# Tuning an antibody against a Rieske domain-containing protein

The target is a Rieske domain-containing protein from Actinomycetota.

Target sequence: MSWHVVSELDHLELNTPLQFDLDGDQVLVVRTANGVFAVSDVCSHAEVSLSEGTVTDQTIECWLHGAKFDLDSGEAVCLPATRPIETYAVRINEDSVHPVVEISIKNQEQE

Starting antibody Fv, with each chain numbered sequentially: VH: EVKLEESGGGLVQPGGSMKLSCAASGFKRRLHYVDWVRQSPEKGLEWVAEIYRHRGELAIHYAESVKGRFTVSRDDSKSSVYLQMNSLRAEDTGIYYCSGDPFTYWGQGTLVTVSA VL: QVVLTQSPGIMSASPGEKVTITCSASSSVMIIYWFQQKPGTSPKLWIYSTSNLASGVPARFRGSGSGTSYSLTISRMEAEDAATYYCQQDLSYPFTFGGGTKLEIK

Computed backbone of the complex, before any changes:
């Protein structure tokens, strides 16, 4: 497990997904009224970037075919998507004066 | 269209006082952080102060060079932040910017000249 | 206080040339901002959180670094990129700026 700093909390606009490349992993990060969430940026249905889609009601909708995924669980919530997307742990580091958002990326498997 | 606009700059004698205003317009939500930054040829960009709310209370922090002489205040009903500058010195001369959320939005600046 | 030292202070580059500007911190920081400023205008947010391009910034710009060493890179210099660039940290008081790098077009 390694933690990657992606942004100051206040640079994350509500319901505005951003894409990050974290050691080769394409990660979508978004702030909603319920918190900050991180999921795979690759739509499991169409392999397009989810960060180009729309965030509503705790879901990210793919722009190409309208596949929707829950931001907290990664589960597909309607057709055409049937497979979930990966989620990542998020923490807010308040050690700095302006809090920063960190995303956990697994960098070594534990036996 | 979002906009920050500074006003109140001008010429002032050493030891004098001046109050700058920063008016916010066009924002859909209140700015969380507002900072004052000044610029001069001699010192470049220099952070002056920050004001924000932390758990419902105002938090205000100042650069050491202005602490005790400058006071930041905020009036949310007017969407404005103020910088009261007292005991002004020649080294306070510069262009004063306000910046918001943090350092994302910048006004055009207002010139303060402290000269005998 | 975290001191930010930019290098070089002034440089020139021809159109199409790769440009690298560095920002060195006296102690470790988690992220750095970059600002572009042209004469007679206010600073503009250019790169935030080390590597994120602000709205409207051309894709030829890249920010990178960690710890005490950060850089701004232009893959192919264009005339409009001539400006002064400042780095900044805002994670510990007092917030501090680099001294600036004036980038000129040849």
């Amino acid at each position: 497990m390694s933690w990657h700093v992606v942004s100051e909390l206040d640079h994350l606009e509500l319901n505005t997904p951003l894409q990050f490349d974290l050691d080769g992993d394409q990660v979508l990060v978004v702030r909603t009224a319920n918190g900050v969430f991180a999921v795979s940026d690759v739509c499991s249905h169409a392999e397009v970037s989810l960060s180009e889609g729309t965030v509503t009601d705790q879901t990210i909708e793919c722009w190409l075919h309208g596949a929707k995924f829950d931001l907290d669980s990664g589960e597909a919530v309607c057709l055409p998507a049937t497979r979930p997307i990966e989620t990542y742990a998020v923490r807010i580091n308040e050690d700095s004066v302006h809090p920063v958002v960190e995303i956990s990326i697994k960098n070594q498997e534990q036996e | 269209e979002v906009k920050l606009e500074e006003s109140g700059g001008g010429l002032v004698q050493p030891g004098g006082s001046m109050k700058l205003s920063c008016a916010a317009s066009g924002f859909k939500r209140r700015l969380h952080y507002v900072d004052w930054v000044r610029q001069s040829p001699e010192k470049g960009l220099e952070w002056v102060a920050e004001i924000y709310r932390h758990r419902g209370e105002l938090a205000i922090h100042y650069a050491e060079s202005v602490k005790g002489r400058f006071t930041v205040s905020r009036d949310d009903s007017k969407s404005s932040v103020y910088l009261q500058m007292n005991s002004l010195r020649a080294e306070d001369t510069g262009i004063y910017y306000c910046s918001g959320d943090p350092f994302t939005y910048w006004g055009q600046g207002t010139l303060v000249t402290v000269s005998a | 206080q975290v001191v930010l030292t930019q290098s070089p202070g002034i440089m020139s580059a021809s159109p199409g040339e790769k440009v690298t500007i560095t920002c060195s911190a006296s102690s470790s920081v988690m992220i750095i901002y970059w600002f572009q400023q042209k004469p007679g205008t206010s600073p503009k947010l250019w790169i935030y959180s080390t590597s994120n391009l602000a709205s409207g910034v051309p894709a030829r710009f890249r920010g990178s670094g960690s710890g005490t060493s950060y850089s701004l890179t232009i893959s192919r210099m264009e005339a409009e990129d001539a400006a002064t660039y400042y780095c900044q940290q805002d994670l510990s008081y007092p917030f501090t700026f680099g001294g600036g790098t004036k980038l000129e077009i040849k």

All structures here are computed, as is every verdict on whether a substitution strengthens, weakens or preserves binding; nothing is measured.

## Around the target's histidines

What does heavy P102Q do to binding?

Prediction: It is expected to reduce affinity sharply. In the starting design, this CDR-H3 proline rests against target H98 while its backbone hydrogen-bonds to target H11. With glutamine, the model cannot place the antibody reliably. Proline restricts backbone motion, so it may hold the loop in a shape that reaches both histidines.

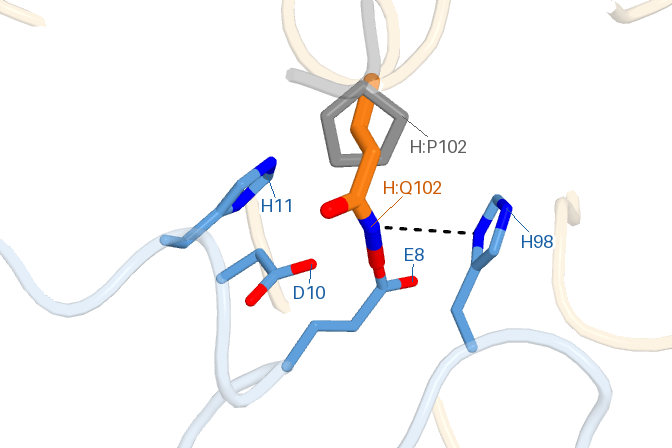
Heavy P102Q, with the old side chain in gray, the new one in orange, and target E8, D10, H11 and H98 in blue. These views use one predicted model apiece and draw its polar contacts as dashes; the text follows the consensus of the predictions, so the two can differ.

How does light D90N fare?

Prediction: By the model, this candidate is far less likely to bind than the starting design. The CDR-L3 aspartate touches and hydrogen-bonds to target H98, but also lies near the negative charge of target E8. Asparagine removes that potential repulsion at nearly the same size, yet no dependable complex emerges. The carboxylate's value to the histidine seems to outweigh the cost of a neighboring acid.

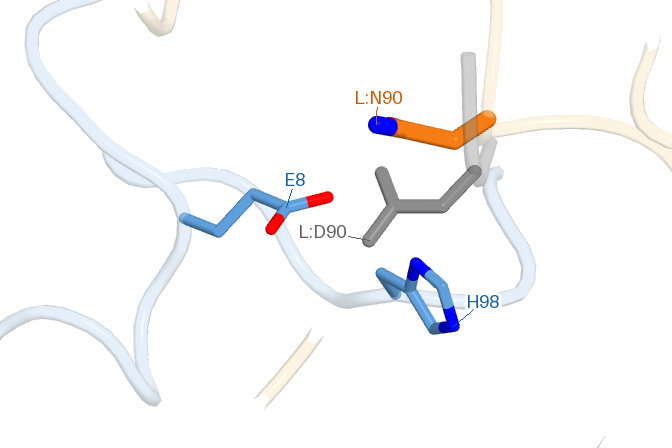
Light D90N beside target E8 and H98.

What happens with light L91Y + light Y93H, in the same loop?

Prediction: The pair is expected to enhance affinity and becomes the best design so far. Light L91 lies against target E8 and S96, whereas the tyrosine covers target D95 and S96, keeping the backbone hydrogen bond to target V97. Light 93 touches that valine with either side chain.

Elsewhere, heavy T104 gains a hydrogen bond to target H11, and light N52 gains one to the backbone of target V6. Light M30 shifts from target V5 to target N93, and light D90 loses its backbone bond to target H98. A broad ring at light 91 may suit this target loop, though the comparison does not separate the substitutions.

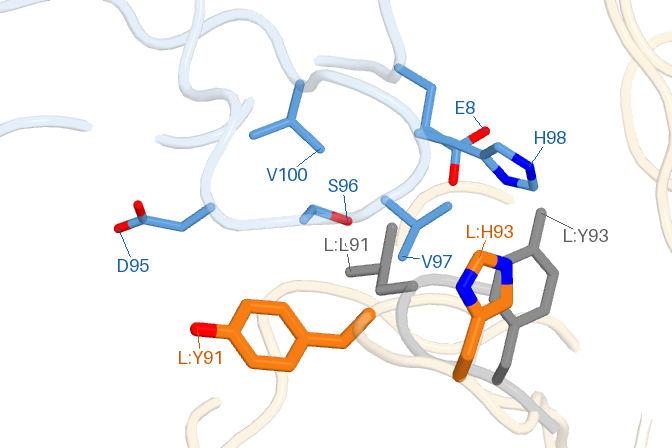
Light L91Y + light Y93H near target E8, D95, S96 and V97.

What is the effect of heavy E50T?

Prediction: A large drop in affinity is expected. This CDR-H2 glutamate presses against target H98 and hydrogen-bonds to it. The threonine candidate has no convincing docked structure. Threonine can form hydrogen bonds too, but probably lacks the reach or charge needed here.

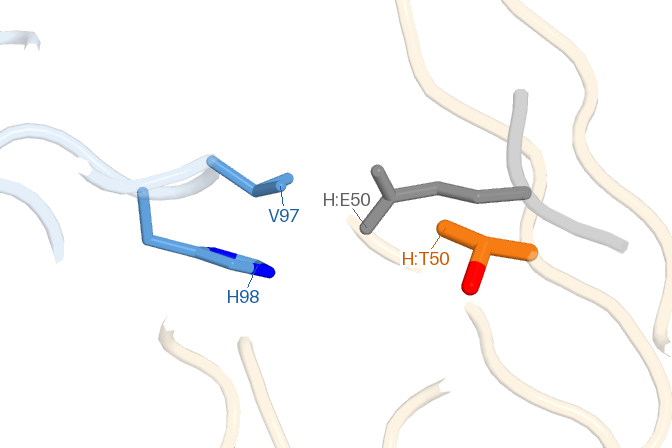
Heavy E50T next to target V97 and H98.

## The CDR1 loops and their neighbors

What comes of heavy H32R + light M30N?

Prediction: Expected affinity is about the same, so neither substitution is kept. Heavy 32 stays against target D10, exchanging a hydrogen bond for a salt bridge, but its arginine also approaches the positive target R31. Light 30 trades packing against target N93 and V100 for a hydrogen bond to target S96.

Meanwhile, heavy Y33 gains a hydrogen bond to target D10, heavy D101 no longer sits close to that acid, and light Y91 loses touch with target D95. The gains and losses may simply cancel.

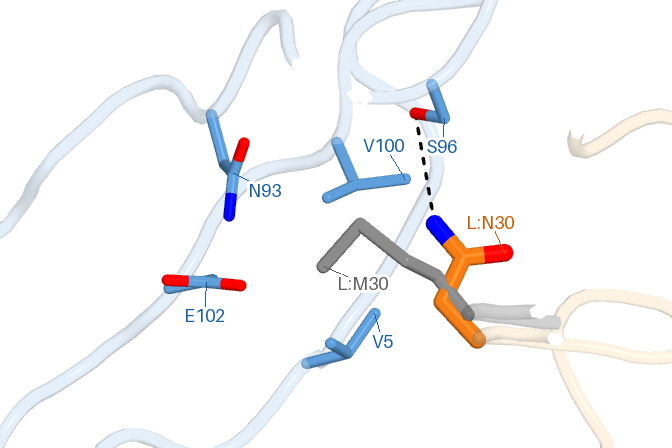
Light M30N among target N93, S96 and V100.

How does the model judge light I31Q + light S49G?

Prediction: Binding becomes much less likely. In the best design so far, light I31 leans on target E8, and light S49, in CDR-L2, hydrogen-bonds to that residue's backbone. The candidate's placement is uncertain. Glutamine adds polarity, while glycine removes a hydroxyl and loosens the backbone; either could disturb the fit.

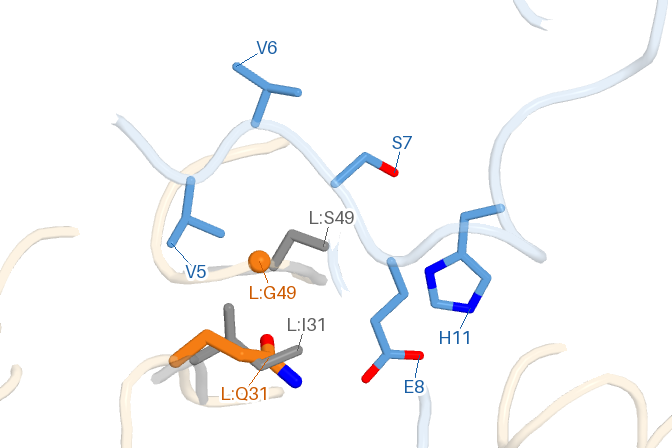
Light I31Q + light S49G, overlaid on the earlier design's pose, near target V6, S7 and E8.

What does a charge reversal, heavy R29E, bring?

Prediction: This substitution is expected to enhance affinity, and it is carried forward. The CDR-H1 arginine only grazes target D10, and the glutamate makes no lasting contact with the target. Heavy Y33 gains a hydrogen bond to target D10, while the like-charge encounter between heavy D101 and that residue disappears.

The benefit appears indirect. The same two shifts accompany heavy H32R + light M30N without a net gain, so contacts alone do not settle the explanation.

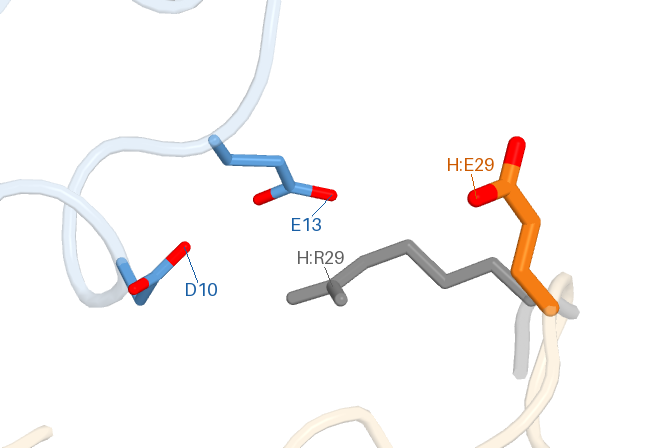
Heavy R29E shown with target D10 and E13.

## Along the target's D95 to H98 loop

Where does light Y91F + light F95G lead?

Prediction: The model finds this candidate far less likely to bind. Light Y91 lines target D95 and S96, and light F95 covers target V97 and H98. After the substitutions, no trustworthy arrangement is found. Losing a whole ring at light 95 seems more disruptive than losing a hydroxyl at light 91, but this pair alone cannot show that.

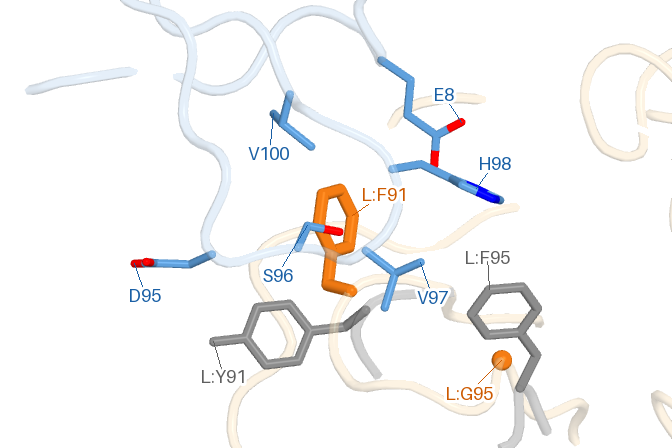
Light Y91F + light F95G, overlaid on the earlier design's pose, with target D95, S96, V97 and H98.

And what about heavy E50L?

Prediction: Leucine is expected to reduce affinity greatly. It offers bulk for packing but cannot reproduce the glutamate's hydrogen bond to target H98, and the model settles on no clear complex. Together with the threonine result, this suggests that the histidine needs a long, acidic partner here.

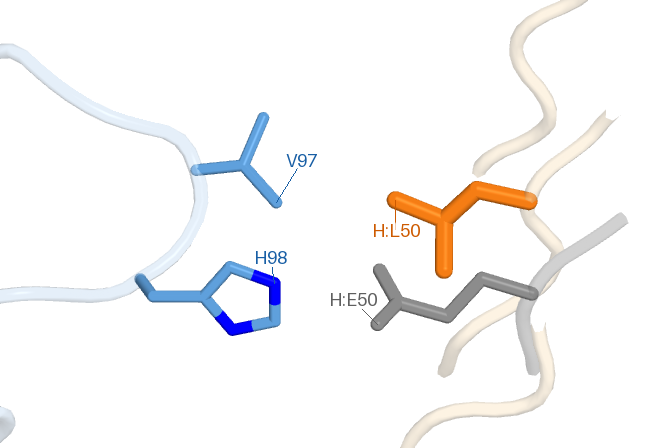
Heavy E50L facing target V97 and H98.

How do two positive charges, light I31R + light Y91K, affect the design?

Prediction: They make binding far less likely, by the model. The original side chains touch target E8 and D95 respectively, so salt bridges look plausible, yet the candidate cannot be docked with confidence. These positions may depend on shaped, largely nonpolar surfaces that flexible, charged chains replace poorly. Either substitution could be responsible.

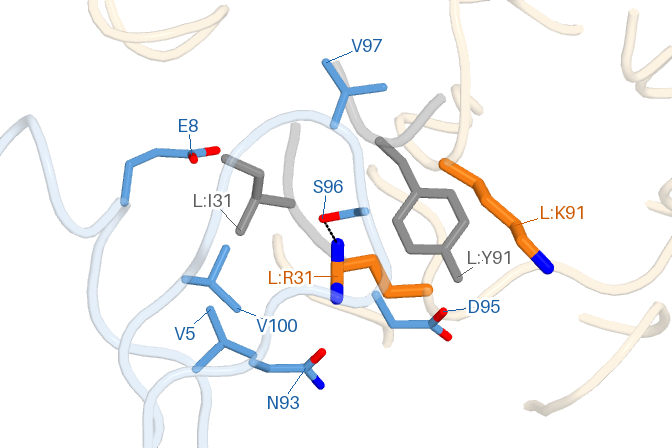
Light I31R + light Y91K near target E8, D95, S96 and V97.

What follows from light D90F + light F95Y?

Prediction: Expected affinity falls steeply. Both original residues contact target H98, with light D90 supplying a hydrogen bond. In the candidate, the antibody sits differently: light F90 meets target V5 and V100, and light Y95 only brushes target R91 and E102. Removing the acid and adding bulk probably spoils the histidine's pocket, although the individual effects are unresolved.

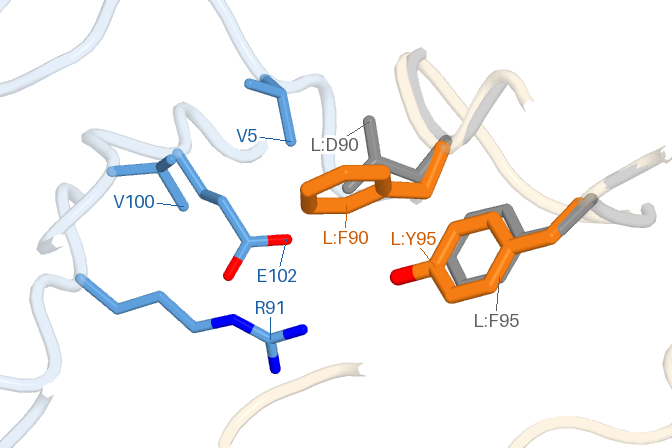
Light D90F + light F95Y, with the old binder overlaid on the new pose, beside target V5, R91, V100 and E102.

## The light chain across from target E8 and V100

How does heavy R55K + light I31F compare with the best design so far?

Prediction: The combination is expected to reduce affinity. Heavy 55, in CDR-H2, hardly reaches target E94 with either residue. At light 31, phenylalanine keeps the contact with target E8 and adds target V5 and V100.

However, target H11 loses its packing with heavy P102 and its hydrogen bond with heavy T104. Target D10 loses its bond with heavy Y33 and again lies near heavy D101. The larger ring may gain local contact by nudging the heavy chain out of position, though it is not tested alone.

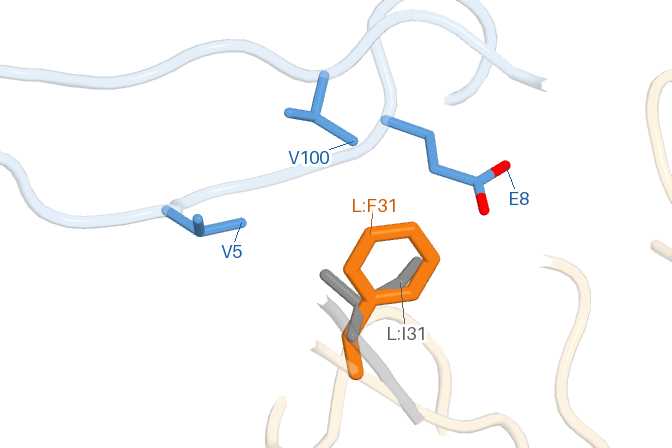
Light I31F with target V5, E8 and V100.

What does light Y91F do by itself?

Prediction: Affinity is expected to hold steady, and the tyrosine stays. Phenylalanine preserves the packing against target D95 and S96 and the backbone bond to target V97, so the hydroxyl looks dispensable. That points to light F95G as the likely source of the earlier pair's large loss.

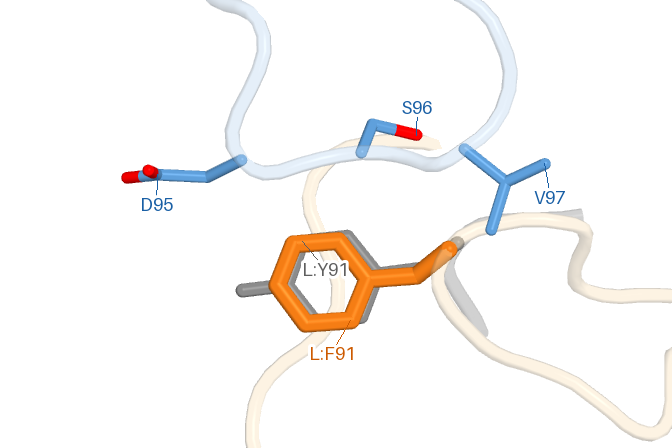
Light Y91F alongside target D95, S96 and V97.

What is the verdict on light M30V + light H93Y?

Prediction: This candidate is more likely to bind, by the model, and becomes the best design so far. Valine keeps methionine's contact with target V100 but gives up target N93. Light 93 returns to its original tyrosine, still against target V97.

Heavy D101 gains a backbone hydrogen bond to target H11, while the bonds from heavy Y33 to target D10 and from light Y33 to target H11 disappear. These exchanges do not clearly explain the gain, and neither substitution can take sole credit.

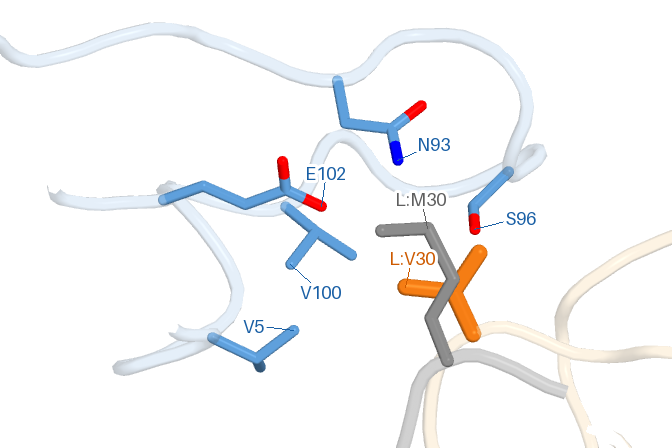
Light M30V near target V5, N93 and V100.

How does the design respond to light Y33T?

Prediction: The substitution is expected to reduce affinity. This CDR-L1 tyrosine hydrogen-bonds to target E8 and nestles against target E8 and H11, whereas threonine makes no persistent contact. Target H11 also loses its bond with heavy D101 and its packing with heavy P102, and light V30 parts from target V100. The ring's reach apparently helps seat both chains.

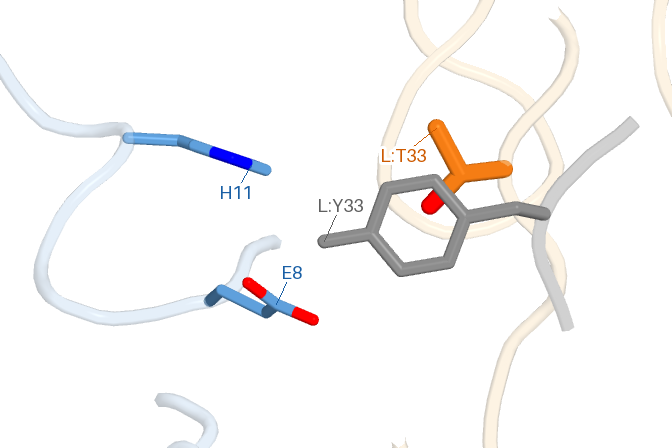
Light Y33T opposite target E8 and H11.

## The whole interface

The best design overall carries heavy R29E + light M30V + light L91Y and is, by the model, far more likely to bind than the starting antibody.

Final sequence: VH: EVKLEESGGGLVQPGGSMKLSCAASGFKERLHYVDWVRQSPEKGLEWVAEIYRHRGELAIHYAESVKGRFTVSRDDSKSSVYLQMNSLRAEDTGIYYCSGDPFTYWGQGTLVTVSA VL: QVVLTQSPGIMSASPGEKVTITCSASSSVVIIYWFQQKPGTSPKLWIYSTSNLASGVPARFRGSGSGTSYSLTISRMEAEDAATYYCQQDYSYPFTFGGGTKLEIK

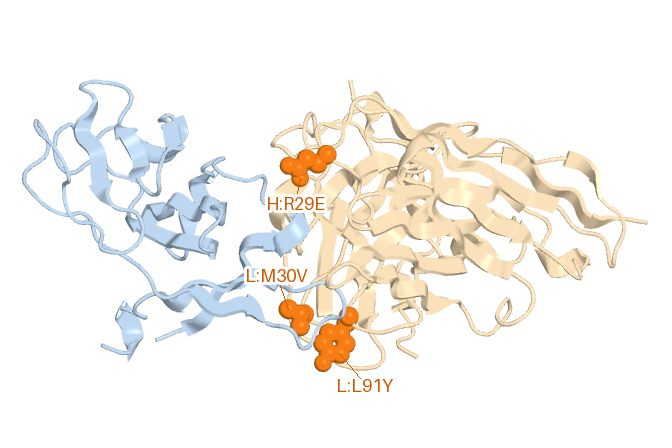
The final complex, with the target in pale blue, the binder in pale orange, and side chains that differ from the start as orange spheres.

The predictions favor a binder that surrounds target H98 with acids at heavy 50 and light 90, proline at heavy 102, and phenylalanine at light 95. Around target E8 and H11, they favor tyrosine at light 33 and retaining the compact isoleucine at light 31 and serine at light 49. Along target D95 to V97, either tyrosine or phenylalanine serves at light 91. Glutamate is preferred to arginine at heavy 29, and valine at light 30 is favored together with tyrosine at light 93.

The predictions argue against neutralizing the acids beside target H98, trimming away interface rings, or placing positive charges at light 31 and 91 together just because target acids are near. They also discourage extra bulk when it comes at the expense of contacts with target D10 and H11.